# Mutating a nanobody against a Pasteurellaceae outer membrane β-barrel

An arginine lying between an isoleucine and a valine on one β-strand was the landmark of this site. The target was an outer membrane protein β-barrel domain-containing protein from Pasteurellaceae.

Target sequence: MKKLAFATLLGFASTAAFAAPVGQTFTGFGVGLDLTSTKYEHVKRATGVGVVVDYGIDYGNHLVGLVEGKVKLNKSKLLDRNDGAGSYAKVDEKWRANVSYLQGYRVLPDLLPYVKVGYSLTKFSGKDGETTNSGSIQRSVSETKGGFNYGFGAKYAVSSNFEVGAEYLRGRIKFDGESLNSNTFGANATYRF

Starting nanobody: EVQLVESGGGVVQPGGSLRLSCAASGFTVGNYFMYWYRQAAGIERELIASIIRRDNTAYVDSVKGRFTISRDNSENTMYLQMNSLRAEDTGLYYCAKPRSALGFLYNGGDRSFFVWGQGTLVTVSS

All structures and binding outcomes here were predicted from models, not measured. Numbering runs sequentially along each chain rather than by an antibody scheme.

At the start, that arginine, target R139, hydrogen-bonded to binder Y35 and S50. The nanobody's framework met target T132 to I137, its CDR2 residue R53 formed salt bridges with target E143 and D176, and its CDR3 covered target V91, V141, F175 and L180. Each variant was built on the best design so far, called the baseline, and compared with it.

## A101->S + F104->I + Y106->I

A101->S + F104->I + Y106->I scored below the baseline. Binder F104 had rested on target V91, G126 and V141, and Y106 on target H42, whereas both isoleucines only grazed the surface. S101 also lost the backbone hydrogen bond to target E178. Any of these losses could have mattered.

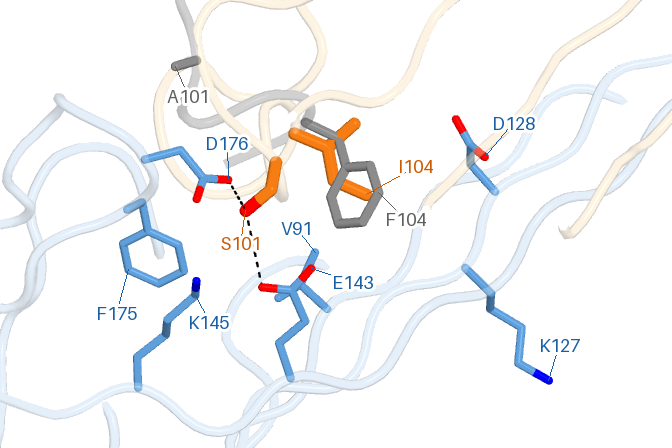
F104->I and A101->S near target V91, D128 and F175, with old side chains gray, new ones orange and target residues blue. These views use one predicted model apiece and draw its polar contacts as dashes; the description keeps to bonds found in a majority of the models.

## S50->Y + A101->P

Predicted binding was weaker with S50->Y + A101->P. Binder Y50 packed against target I137 and R139, trading serine's hydrogen bond to R139 for one to the Q138 backbone. Binder P101, having no amide hydrogen, could not keep the backbone bond to target E178. The pose shifted, and the new packing apparently did not compensate.

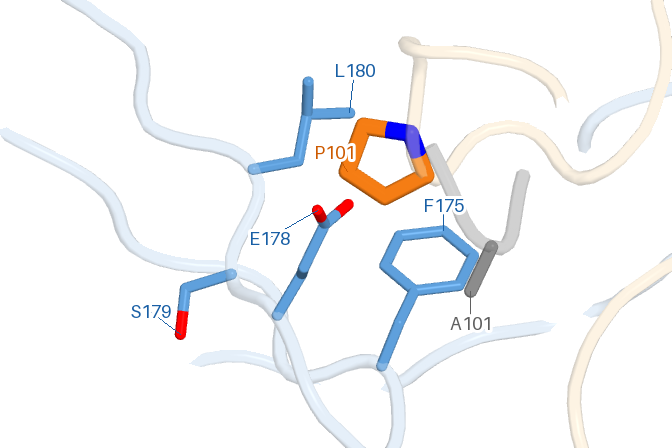
A101->P near target F175, E178 and L180, with the old binder laid onto the new pose.

## A101->S + L102->S + G108->I

A101->S + L102->S + G108->I underperformed in silico. Binder positions 100 and 101 both lost their hydrogen bonds to target E178, and S102 kept target F175 but not L180. Binder I108 merely brushed target L79 and R81, without glycine's backbone bond to R81.

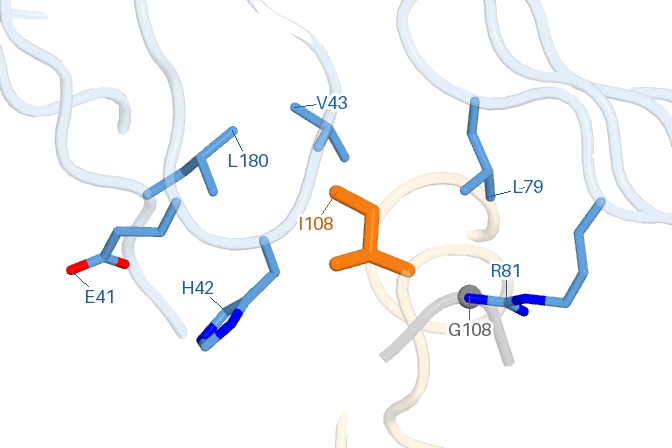
G108->I with target H42, V43, L79 and R81.

## R53->I + Y59->I + Y106->F

R53->I + Y59->I + Y106->F scored far below the baseline. The variant could not be placed reliably, so its contacts were unknown. Removing the charge that paired with target E143 and D176 was a plausible cause, though the two tyrosine mutations could have contributed.

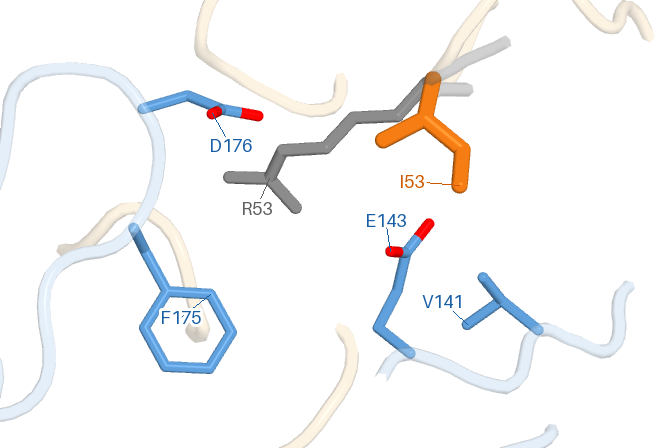
R53->I with target V141, E143 and D176.

## Y35->H + Y59->S

Y35->H + Y59->S was predicted to be neutral and was not carried forward. Binder H35 kept the hydrogen bond to target R139 without tyrosine's packing, and position 59 stayed at the margin of target S136 and I137. Neither tyrosine ring seemed essential here.

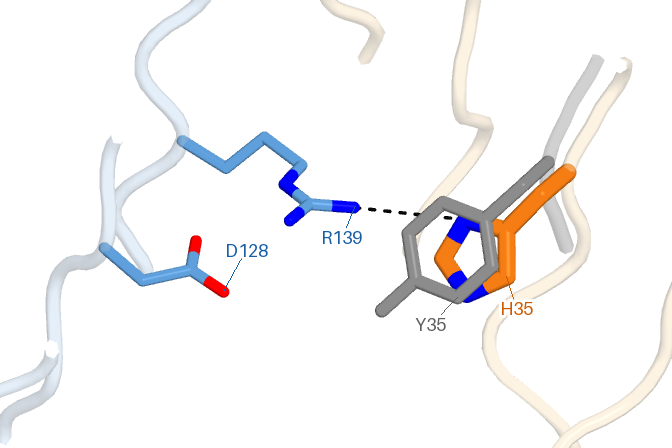
Y35->H beside target D128 and R139.

## I52->Y + G103->F

I52->Y + G103->F outperformed the starting design in silico and became the baseline. Binder Y52 kept target V141 and exchanged packing on R139 for packing and a hydrogen bond with E143. Where glycine had made no lasting contact, binder F103 lay across target F124, S125, V141 and F175, while its neighbor F104 left V141 and reached target V43.

Tyrosine offered both a ring and a hydrogen-bond donor where a valine adjoined an acid, and phenylalanine covered a largely nonpolar patch. Either or both could have produced the gain.

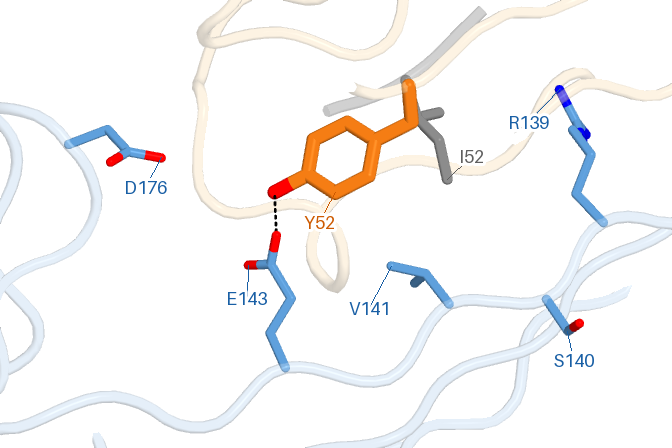
I52->Y among target R139, V141 and E143.

## S50->L + A58->G + L105->D

Predicted binding was much weaker for S50->L + A58->G + L105->D. Binder L50 added contact with target I137, but G58 lost alanine's packing on I137 and R139, and D105 hardly reached target H42. A carboxylate in this hydrophobic stretch of CDR3 may have been costly, although the contact changes looked modest for so large a drop.

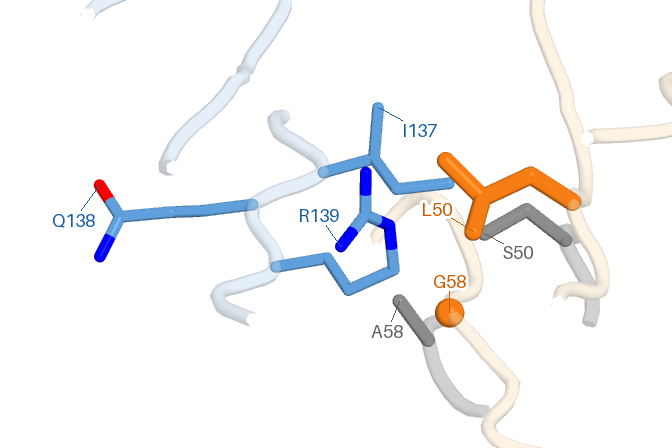
S50->L and A58->G along target I137, Q138 and R139.

## R53->Y + G108->K

R53->Y + G108->K was predicted to be deleterious. Binder Y53 gave up the salt bridges to target E143 and D176, and the adjacent Y52 lost its hold on E143 too. Binder K108 reached target E130 but brought its positive charge near target R139, so both mutations may have worsened the electrostatics.

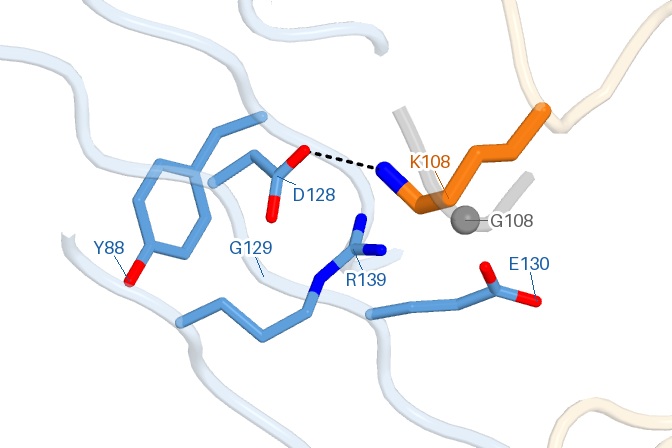
G108->K near target D128, E130 and R139.

## F33->H + S100->R + A101->L

F33->H + S100->R + A101->L scored below the baseline. Binder R100 replaced a hydrogen bond to target E178 with a salt bridge to E41, and L101 added packing around target F175 and L180. However, binder H33 no longer met target V141, and F104 came off target V43 and V91. Such losses may have outweighed the attractive new contacts.

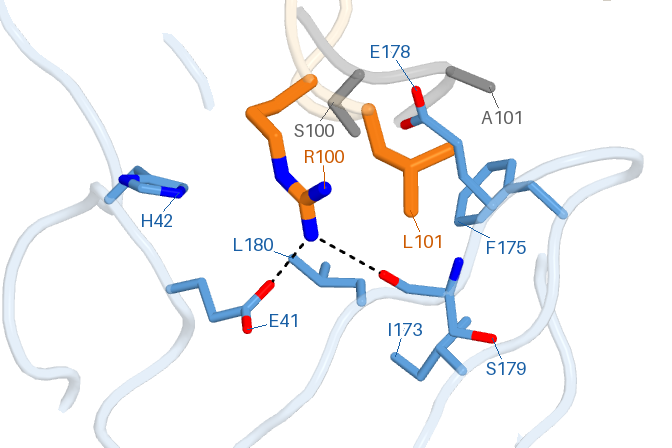
A101->L and S100->R near target E41, H42 and E178, with the old binder laid onto the new pose.

## Y32->N + N56->W + Y59->L

The variant Y32->N + N56->W + Y59->L underperformed in silico. Binder positions 32 and 59 had been peripheral. The clearest change was at 56, where a hydrogen bond to the target S140 backbone gave way to packing on V141. Binder F103 lost V141, suggesting that tryptophan competed for an occupied surface.

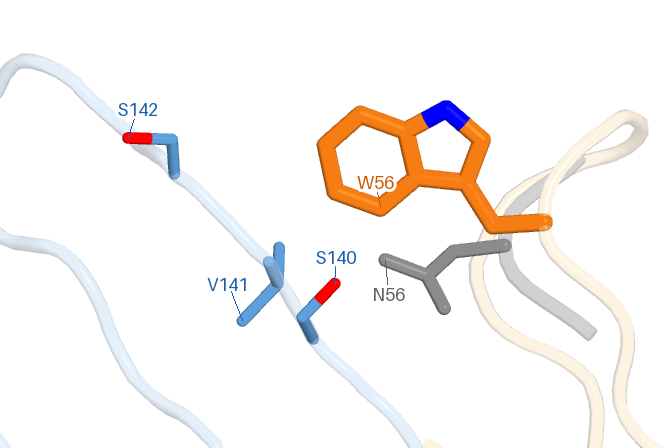
N56->W beside target S140, V141 and S142.

## Y52->R + F104->Y

Y52->R + F104->Y was predicted to be strongly deleterious, and no dependable pose emerged. Binder F104 had sat among target V43, V91, F175 and L180, where a hydroxyl might have lacked a partner. Arginine also removed the ring that had lain on target V141 and E143. Neither explanation could be checked against new contacts.

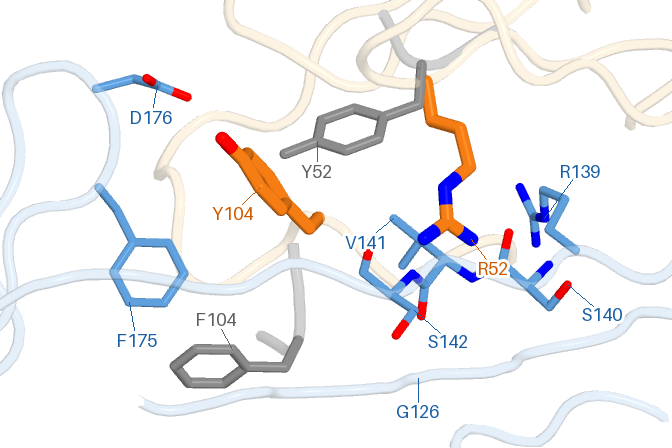
F104->Y and Y52->R near target R139, V141 and F175, with the variant laid onto the earlier design's pose.

## Y52->N + R53->T + A58->N

With Y52->N + R53->T + A58->N, the design scored far below the baseline and its placement was uncertain. The original CDR2 residues had spanned target I137, R139, V141, E143 and D176. Small neutral polar side chains probably could not replace their mix of packing and charge pairing.

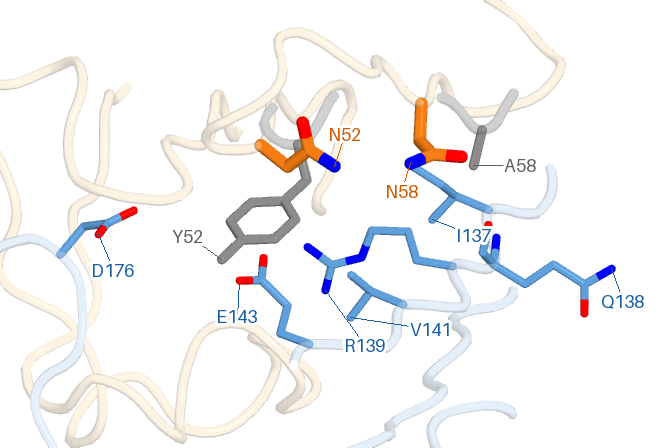
A58->N and Y52->N with target I137, R139, V141 and E143.

## A101->R + F103->N + F104->V

A101->R + F103->N + F104->V weakened predicted binding. Binder R101 gained a salt bridge to target E178, but neither N103 nor V104 held a stable contact. The ion pair apparently did not make up for two rings covering the patch around target V91, F124, V141 and F175.

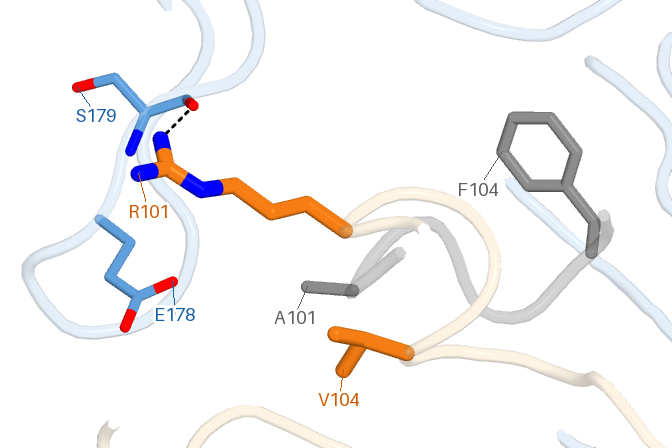
F104->V and A101->R with target E178 and S179, the old binder laid onto the new pose.

## F33->L + L102->S + G108->I

F33->L + L102->S + G108->I scored far above the baseline and replaced it. Binder I108 packed against target H42 and V43, whereas glycine had only skimmed D128, E130 and R139. Binder L33 let go of target V141, and S102 kept target F175 but not L180. Elsewhere, binder F103 gained target K127 and D128, and binder S50 recovered its hydrogen bond to R139.

L102->S + G108->I had underperformed earlier alongside A101->S, when I108 found little to rest on. This time A101 remained, and L33, Y52 and F103 were present. The benefit therefore seemed to depend on how the whole CDR3 settled, and no single mutation could be credited.

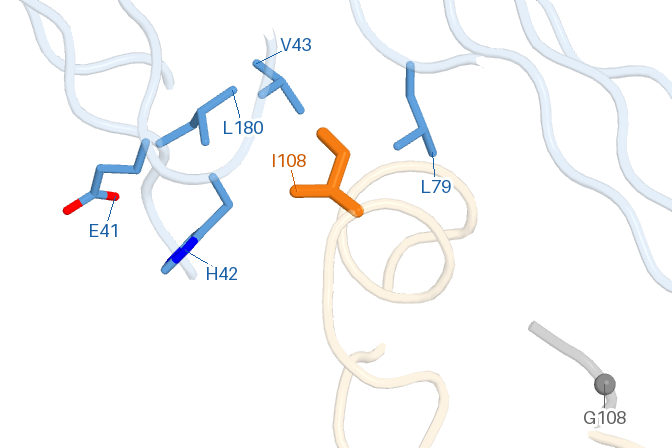
G108->I by target H42 and V43, with the old binder laid onto the new pose.

## L33->I + I108->F + R111->K

L33->I + I108->F + R111->K heavily underperformed the new baseline in silico. Binder F108 lay on target D128 instead of H42 and V43, and N107 lost target A89. Binder K111 exchanged a hydrogen bond to target S87 for a salt bridge to E130, while position 33 remained marginal. Leaving the H42 and V43 surface was a likely cost.

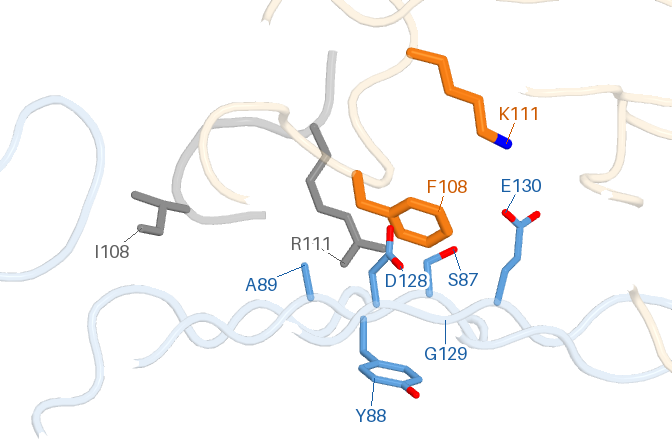
I108->F and R111->K near target S87, D128 and E130, with the old binder laid onto the new pose.

## R53->K + F103->E + N107->F

Predicted binding was far weaker after R53->K + F103->E + N107->F. Binder K53 paired with target E143 but not D176. Binder E103 lost all of phenylalanine's packing, perhaps repelled by target D128. Binder F107 also disengaged, where asparagine had hydrogen-bonded to target D128 and, through its backbone, to R81.

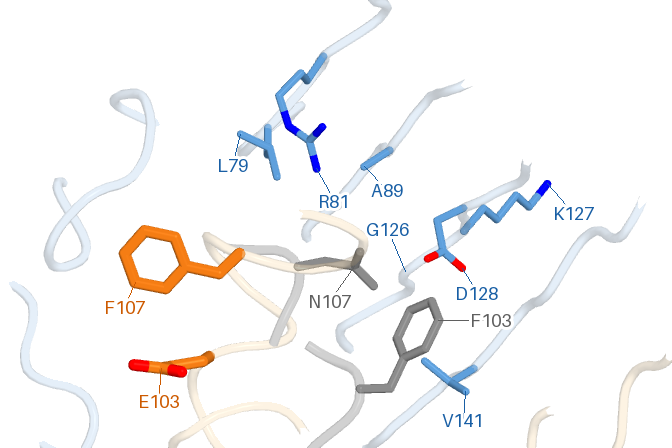
N107->F and F103->E near target R81, A89, D128 and V141.

## The resulting design

The best design carried F33->L + I52->Y + L102->S + G103->F + G108->I. It scored far above the start, with a confidently modeled interface.

Final sequence: EVQLVESGGGVVQPGGSLRLSCAASGFTVGNYLMYWYRQAAGIERELIASIYRRDNTAYVDSVKGRFTISRDNSENTMYLQMNSLRAEDTGLYYCAKPRSASFFLYNIGDRSFFVWGQGTLVTVSS

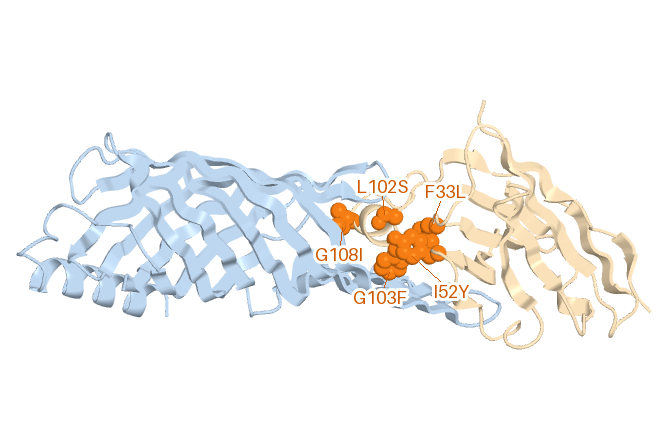
The final complex, with the target pale blue, the binder pale orange and the mutated side chains as orange spheres.

## What the predictions favored

The predictions favored hydrophobic coverage from CDR3: phenylalanines at binder 103 and 104 around target V91, F124 and V141, leucine at 105 on target F175 and L180, and isoleucine at 108 when it could reach target H42 and V43. Small residues at binder 100 and 101 maintained hydrogen bonds to target E178, and binder N107 supplied one to target D128.

In CDR2, the preferred residues were tyrosine at 52 for target V141 and E143, and arginine at 53 to bridge target E143 and D176. Target R139 took neutral hydrogen-bond partners at binder 35 and 50. Framework residues R38, E46 and V60 to S62 held target T132 to S136, but were never varied.

The changes to avoid, by these predictions, were replacing binder R53, A101 or either phenylalanine at 103 and 104, enlarging S50, and putting acids at 103 or 105. Every variant combined mutations, so these were trends rather than isolated effects, and the same pair of mutations could fare differently as the surrounding residues changed.